Engineer: The target is a DUF4258 domain-containing protein from Methanomicrobia: MVMIEYYKHAEDQIKERMIRKEEVEMTIKNPIEVVNGRDDRKIAHKVFDDKVLRVIYEKEDDKIIVVSAYRTNPRRYSRR

The starting antibody Fv, numbered sequentially along each chain, is: VH: QVQLVESGGGVAQPGRSLRLSCAASGFTFSNHAMHWVRQAPGKGLEWVAGIGHDGNNKYYTDSVKGRFTISRDNSRSTLYLDINSLRAEDTAVYYCARENKSLFIPALNLWGLGTLVTVSS VL: DIQVTQSPSSLSAFVGDRVTITCRASQGVGEDYNWYQQKPGRAPKLLISSVLGPQRGVPSRFTASGSGTHFTLTISSLQPEDFATYYCQQDDDSDYSAFGGGTKVDIK

Structure prediction before any mutation:
């Protein structure tokens, strides 16, 4: 079972941005897309209602550490 | 090599039409949304138009709607901009730009050298 | 169209200086923004994606931050090769993109 942990600043951001940890964890476990970001980080996307949740995380052998999470506009998906 | 090459610029009179082309090579053209960005002499960058990977979704800045048409031919790896009813304010270098491959990450990560359009009477 | 206002429009600085360039969008924006560098007579090149980070070959002295309507590009120790015009790009509306007016960075 992969443990999901959060950097302090990520917990603060998620609370400030009204993002539930359940949504963050759903995005990590079942993303529509995962891409490589900077510093060996992963970027996962999942659609909720009319927004995309972006979760930036670091992956270690048996845990995931959430670096940041925020919402973005899904209309870019339809532009493709 | 990975590149975008624009062509079709030149001098034209107001009210005339031009077709700009952008030939892509070194990557899978049909995987990317594509854009035109222009720069008037001595001025900043202005986004003009964008087109989805399959050519179905097209978007334009307000000042060119109804006059410009973006299109693509994926079998020829070529992007087009048809510029109709040219105006003096359309004078600019026109750049072809490739959008990042991701579904949700907008970035223009490859640019051509541009082609100059000059509109003068 | 969405307007992106970039400040300053130009600046002069000494080699080694810390430089900060600011962009503001005319209406509410997401977290996605990009910074481009353009040298005279050249095409722009992508410098930093807010999401993907700095592009290959971009020195660590270039950093970007911001959210909402306010974004910054910082050059922590200006080098001679950094004298160029810098553009931000905001894509808050998925129908189109908007560039800032540019910031010309000159050596003093």
């Amino acid at each position: 079972m992969v443990m999901i942990e959060y950097y302090k600043h990520a917990e603060d951001q998620i609370k400030e941005r009204m993002i539930r940890k359940e949504e963050v964890e759903m995005t990590i476990k079942n993303p529509i897309e995962v891409v490589n970001g900077r510093d060996d980080r992963k970027i996962a996307h999942k659609v909720f209602d009319d927004k995309v949740l972006r979760v930036i995380y670091e992956k270690e052998d048996d845990k995931i550490i959430v670096v940041s999470a925020y919402r973005t506009n899904p209309r870019r998906y339809s532009r493709r | 090599q990975v590149q975008l090459v624009e062509s079709g610029g030149g001098v034209a009179q107001p009210g005339r039409s031009l077709r700009l082309s952008c030939a892509a090579s070194g990557f899978t053209f049909s995987n990317h949304a594509m854009h035109w960005v222009r720069q008037a002499p001595g001025k900043g960058l202005e986004w003009v138009a964008g087109i989805g990977h399959d050519g179905n979704n097209k978007y334009y800045t307000d000042s060119v709607k109804g006059r410009f048409t973006i299109s693509r031919d994926n079998s020829r790896s070529t992007l087009y901009l048809d510029i109709n009813s040219l105006r003096a304010e359309d004078t600019a270098v026109y750049y072809c730009a490739r959008e990042n491959k991701s579904l949700f990450i907008p970035a223009l990560n490859l640019w051509g050298l541009g082609t100059l359009v000059t509109v003068s009477s | 169209d969405i307007q992106v206002t970039q400040s300053p429009s130009s600046l002069s600085a000494f080699v080694g200086d810390r430089v900060t360039i600011t962009c503001r969008a005319s209406q509410g924006v997401g977290e996605d923004y990009n910074w481009y560098q353009q040298k005279p007579g050249r095409a722009p090149k992508l410098l930093i994606s807010s999401v993907l980070g700095p592009q290959r070959g971009v020195p660590s002295r270039f950093t970007a931050s911001g959210s909402g309507t306010h974004f910054t590009l910082t050059i922590s120790s200006l080098q001679p090769e950094d004298f160029a015009t810098y553009y931000c790009q905001q894509d808050d509306d998925s129908d189109y993109s908007a560039f800032g007016g540019g910031t010309k960075v000159d050596i003093k």

All structures and binding outcomes here are computed, not measured.

The first round is VH I51G+E99D, in CDR-H2 and CDR-H3. Neither original residue touches the target steadily. What does this do to affinity?

Analyst: It is predicted to raise it, so this becomes the parent. Neither new residue makes steady contact, leaving the gain unexplained. Smaller side chains might let the loops settle differently.

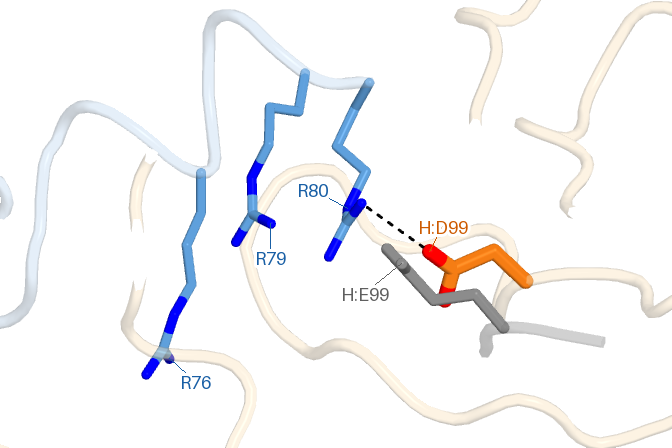
VH E99D with target R76, R79 and R80; close-ups show old side chains gray, new ones orange and target residues blue. In every panel, a dashed line is a polar contact in that particular model; a bond that most other predictions lack is treated as absent in the text.

Engineer: Next is VL V29S+E31Y, in CDR-L1. V29 has no steady contact, while E31 forms a salt bridge with target R17 and rests against Y70. Does this strengthen or weaken the complex?

Analyst: It strengthens the modelled complex, and both replacements carry forward. Y31 gives up the salt bridge but still meets Y70, and S29 grazes target T72. An aromatic neighbor may suit Y70 better, though neither replacement can be credited alone.

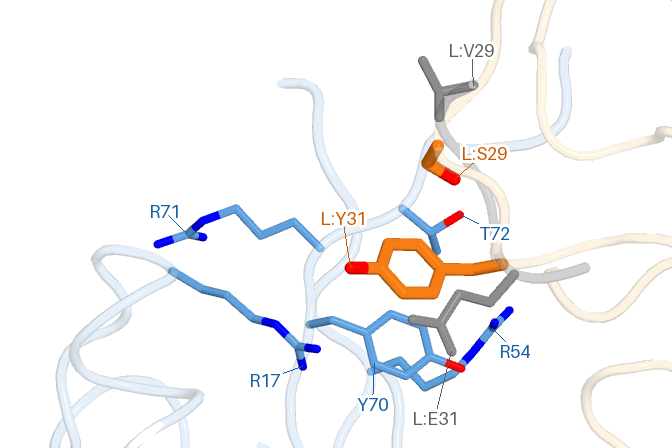
VL E31Y+V29S with target R17, R54, Y70, R71 and T72.

Engineer: How does VH G51L + VL D92Y compare with the parent? G51 brushes target Y77, and D92, in CDR-L3, makes backbone hydrogen bonds to N73 and R75.

Analyst: It probably matches the parent, which stays. L51 also just brushes Y77, and Y92 loses steady contact. Those bonds may be dispensable here, or the leucine may compensate.

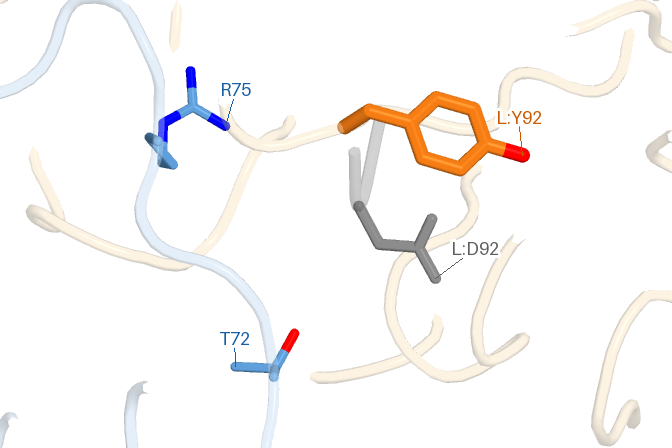
VL D92Y with target T72 and R75.

Engineer: Rate VH L103I + VL G53D. L103, in CDR-H3, lies against target E33 and makes backbone hydrogen bonds to E33 and S78. G53, in CDR-L2, skims R38.

Analyst: Most likely harmful to binding, so the parent stays. I103 keeps E33 and reaches Y77 and R80, but loses the S78 bond. D53 skims target G37, R38 and D39, and VL V51 shifts from R54 to I43. Either isoleucine's branching or the added charge could unsettle the fit.

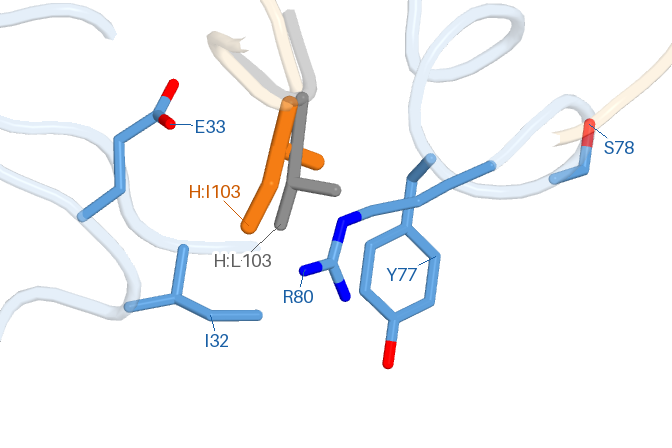
VL's partner chain replacement, VH L103I, with target I32, E33, Y77, S78 and R80.

Engineer: What is VH F104N + VL V51Q likely to do? F104 nestles among target I32, E33, H45, V52 and P74, with a backbone hydrogen bond to R54. V51 leans on R54.

Analyst: Predicted binding falls sharply, and the pair is dropped. No reliable bound arrangement emerges, so new contacts can't be described. A small polar amide plausibly cannot cover the largely nonpolar patch that the phenyl ring occupies, though Q51 may contribute too.

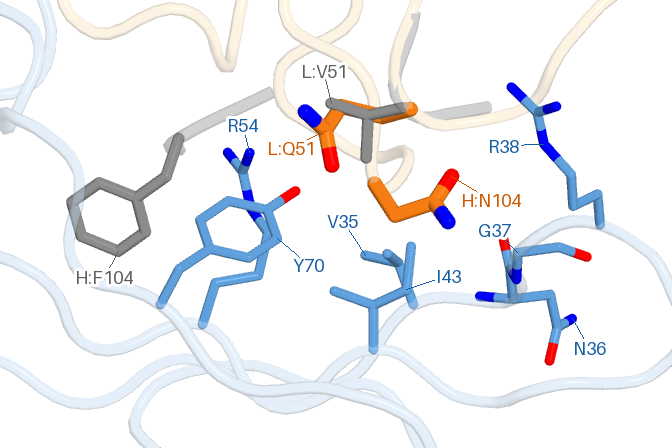
VH F104N + VL V51Q laid onto the parent's pose, with target V35, N36, G37, R38, I43, R54 and Y70.

Engineer: Now VH I105W + VL V51M. I105 sits against target I43 and H45, and V51 against R54. What happens to affinity?

Analyst: It is predicted to drop steeply, so the parent stays. W105 adds target V35, while M51 adds I43, I56 and a backbone bond with R38. However, VH F104 loses E33, and VL D32 loses its hydrogen bond to T72. The extra bulk may push neighbors out of place.

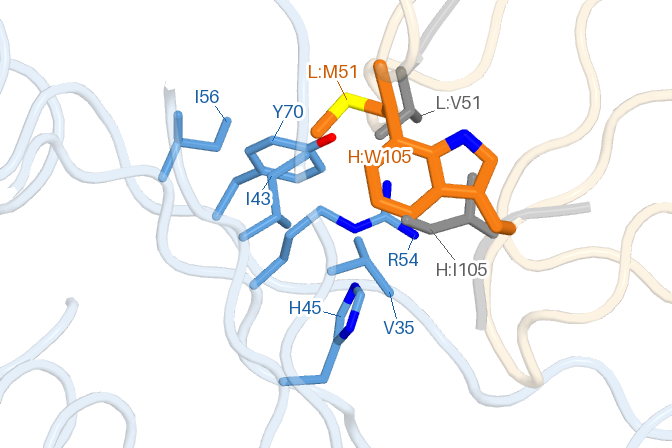
VL V51M + VH I105W with target V35, I43, H45, R54, I56 and Y70.

Engineer: Does VH I105N + VL D32T strengthen or weaken the complex? I105 touches target I43 and H45. D32, in CDR-L1, has a salt bridge with R54 and a hydrogen bond to T72.

Analyst: It greatly weakens the predicted complex and is discarded. The binder's placement becomes uncertain. Threonine cannot balance R54's charge, and asparagine offers little nonpolar surface, so either could be responsible.

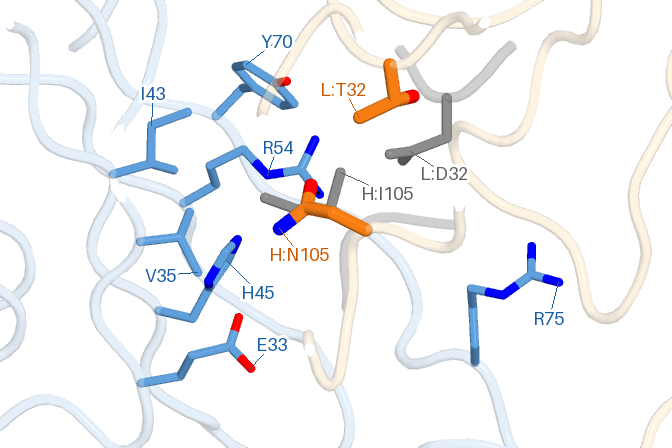
VH I105N + VL D32T with target E33, V35, I43, H45, R54, Y70 and R75.

Engineer: Evaluate VH N57E + VL D91Q. N57, in CDR-H2, contacts target R76 and Y77 and hydrogen-bonds to R79's backbone. D91, in CDR-L3, bonds to Y77 and makes a backbone bond to R75.

Analyst: It probably binds about as well as the parent, which remains. E57 retains only Y77, Q91 has no steady contact, and VH I105 loses I43. VH S102 gains a backbone hydrogen bond to R75, perhaps offsetting those losses.

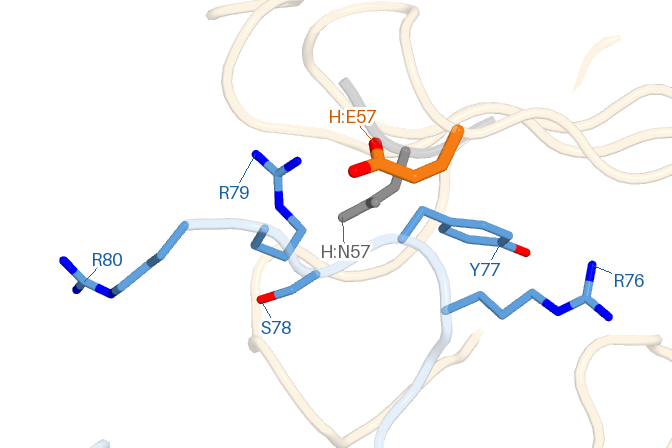
VH N57E with target R76, Y77, S78, R79 and R80.

Engineer: How would you rate VL V51I+S94L? V51 rests on target R54, and S94, in CDR-L3, lightly touches P74, R75 and R76.

Analyst: Harmful to binding, most likely, so neither is kept. I51 adds target I43 and L94 meets N73, so the contacts don't explain the decline. Leucine may be poorly suited to that polar loop.

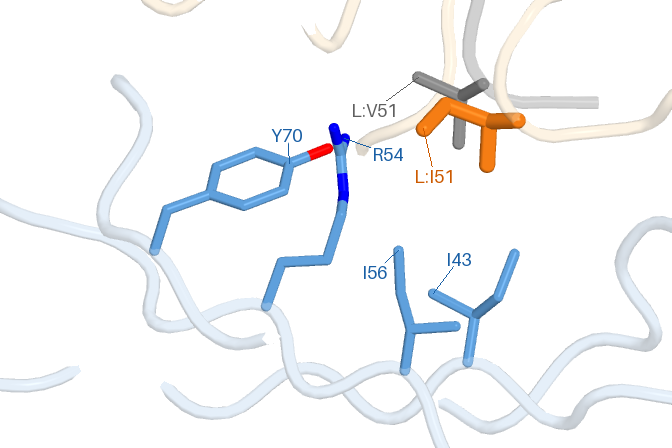
VL V51I with target I43, R54, I56 and Y70.

Engineer: What is VL D91N+S97T likely to do? D91 hydrogen-bonds to target R75 and Y77, while S97, also in CDR-L3, makes no steady contact.

Analyst: It likely enhances binding, and becomes the parent. N91 has no steady contact and T97 only grazes R76. Elsewhere, VH S102 gains a backbone hydrogen bond to R75, and VL Y31 a hydrogen bond to R17. The benefit may therefore be indirect. Q91 also came with the S102 bond but no overall gain, so an amide alone may not suffice.

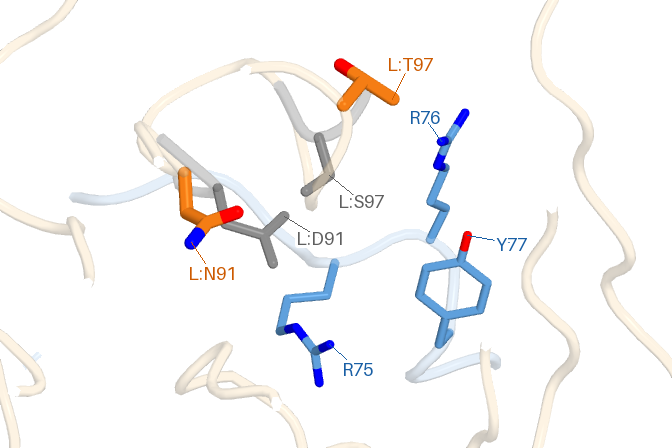
VL D91N+S97T with target R75, R76 and Y77.

Engineer: Next, VL N91D+S94N. N91 lacks steady contact, and S94 brushes target R76. What does this do to affinity?

Analyst: It lowers predicted affinity, so the parent stays. N94 makes a backbone hydrogen bond to R76, but D91 doesn't recover its earlier bonds, and VL Y31 loses its bond to R17. That loss could matter, though either replacement might cause it.

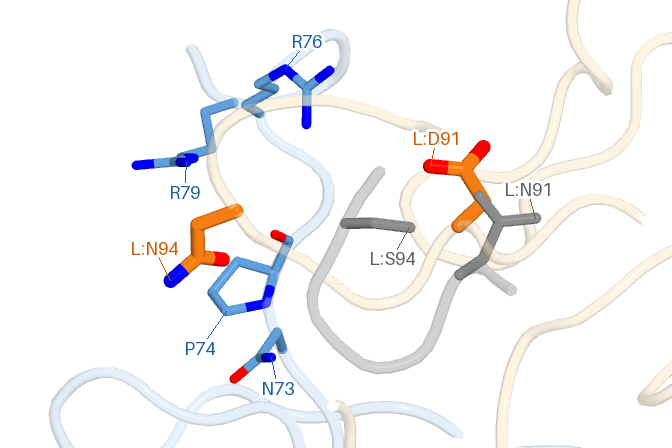
VL S94N+N91D, with the parent laid onto the new pose, beside target N73, P74, R76 and R79.

Engineer: Does VH P106G + VL S94N strengthen or weaken the complex? P106, in CDR-H3, lies against target R75, and S94 brushes R76.

Analyst: It is expected to weaken it severely, and is set aside. No dependable pose is found. Swapping rigid proline for flexible glycine may loosen CDR-H3, although N94 also appears in the previous weaker variant.

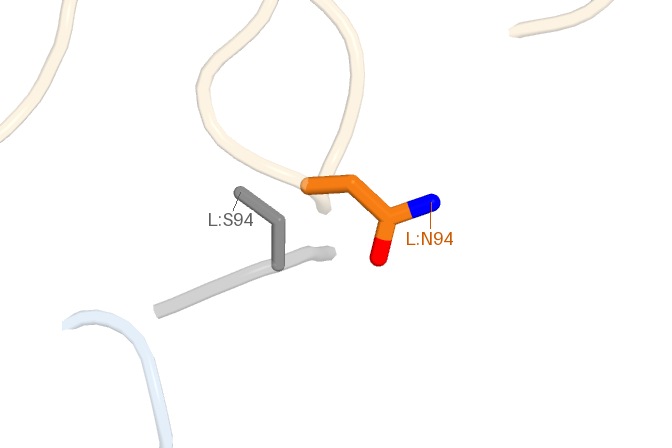
VL S94N, with no target residue close enough to be drawn.

Engineer: How does VH Y59V+D99Y compare? Y59, in CDR-H2, contacts target R76 and Y77. In this parent, D99 forms a salt bridge with R75.

Analyst: It probably binds far less well, so the parent stays. V59 keeps only Y77, and Y99 meets Y77 and S78. VH N57 picks up R76 and VH L103 reaches R80, but both the salt bridge and VH S102's bond to R75 disappear. Added packing seemingly cannot replace those polar partners.

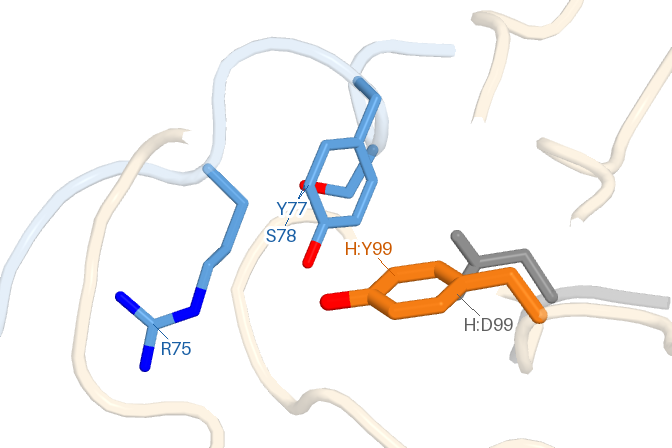
VH D99Y with target R75, Y77 and S78.

Engineer: Rate VH F104W+P106N. F104 sits among target I32, H45, V47 and V52, with its backbone bond to R54. P106 rests on R75.

Analyst: Most likely very harmful to binding, and not kept. W104 preserves those contacts and adds P74, while N106 only skims Y77. VL S94 gains a backbone bond with R76, but VH D99 and S102 lose R75, and VH L103 loses I32. As with glycine, removing proline may disturb the loop, though the larger ring could too.

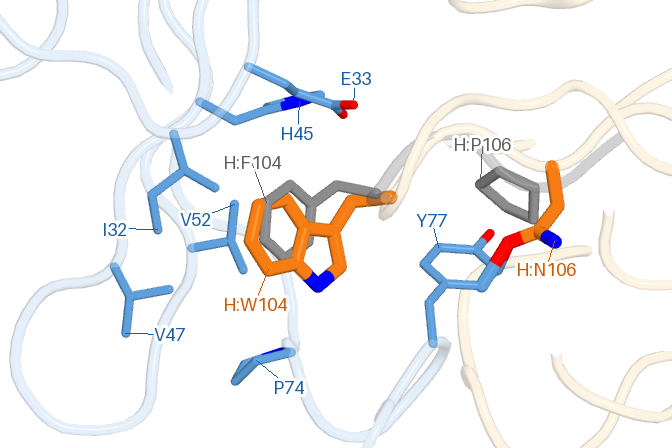
VH F104W+P106N with target I32, E33, H45, V47, V52, P74 and Y77.

Engineer: What is VH N56G + VL D92H likely to do? N56, in CDR-H2, has no steady contact, and D92 makes a backbone hydrogen bond to target N73.

Analyst: It likely diminishes binding, so the parent stays. G56 remains out of contact, H92 merely grazes N73, and VH L103 loses I32. The earlier variant with Y92 loses the N73 bond without an overall penalty, so that loss is an uncertain explanation.

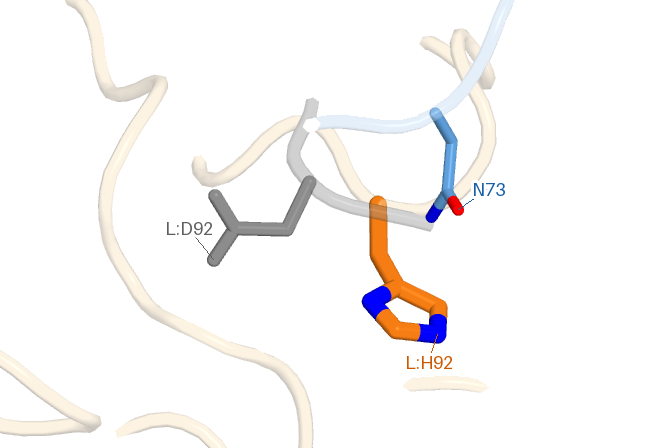
VL D92H with target N73.

Engineer: Which design is best overall?

Analyst: The one carrying VH I51G+E99D and VL V29S+E31Y+D91N+S97T. It has a confidently modelled interface and is predicted to bind far better than the start: VH: QVQLVESGGGVAQPGRSLRLSCAASGFTFSNHAMHWVRQAPGKGLEWVAGGGHDGNNKYYTDSVKGRFTISRDNSRSTLYLDINSLRAEDTAVYYCARDNKSLFIPALNLWGLGTLVTVSS VL: DIQVTQSPSSLSAFVGDRVTITCRASQGSGYDYNWYQQKPGRAPKLLISSVLGPQRGVPSRFTASGSGTHFTLTISSLQPEDFATYYCQQNDDSDYTAFGGGTKVDIK

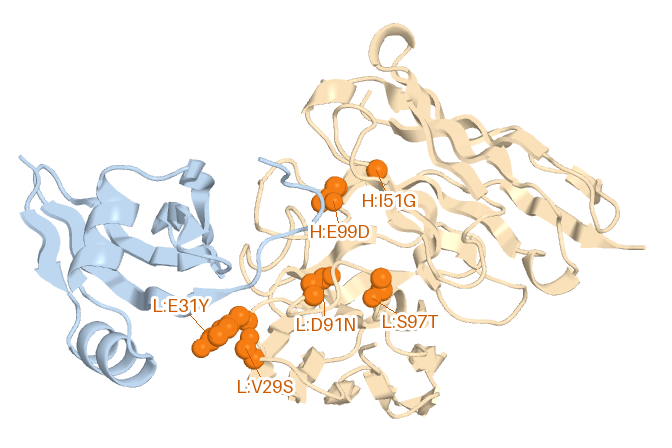
The whole final complex, with the target pale blue, the binder pale orange and side chains that differ from the start as orange spheres.

Engineer: What does this target want from a binder?

Analyst: The predictions favor a nonpolar CDR-H3 tip against the target's strands: VH L103 on I32 and E33, F104 among I32, H45, V47 and V52, and I105 on H45, followed by a rigid P106 against R75.

They also favor acids facing the target's arginines, with VH D99 at R75, VL D32 at R54, and VL D95 at R75 and R76. Aromatic side chains suit the flanks, with VL Y31 at R17 and Y70, and VH Y59 at R76 and Y77. VL 51 does best as a compact valine, and VL 94 as serine. The best design has neutral asparagine at VL 91, so acids are not favored everywhere.

Because replacements come in pairs, these individual preferences are inferences. The predictions argue against making the CDR-H3 tip polar or bulkier, removing its proline, or trading the salt bridges at R54 and R75 for other contacts.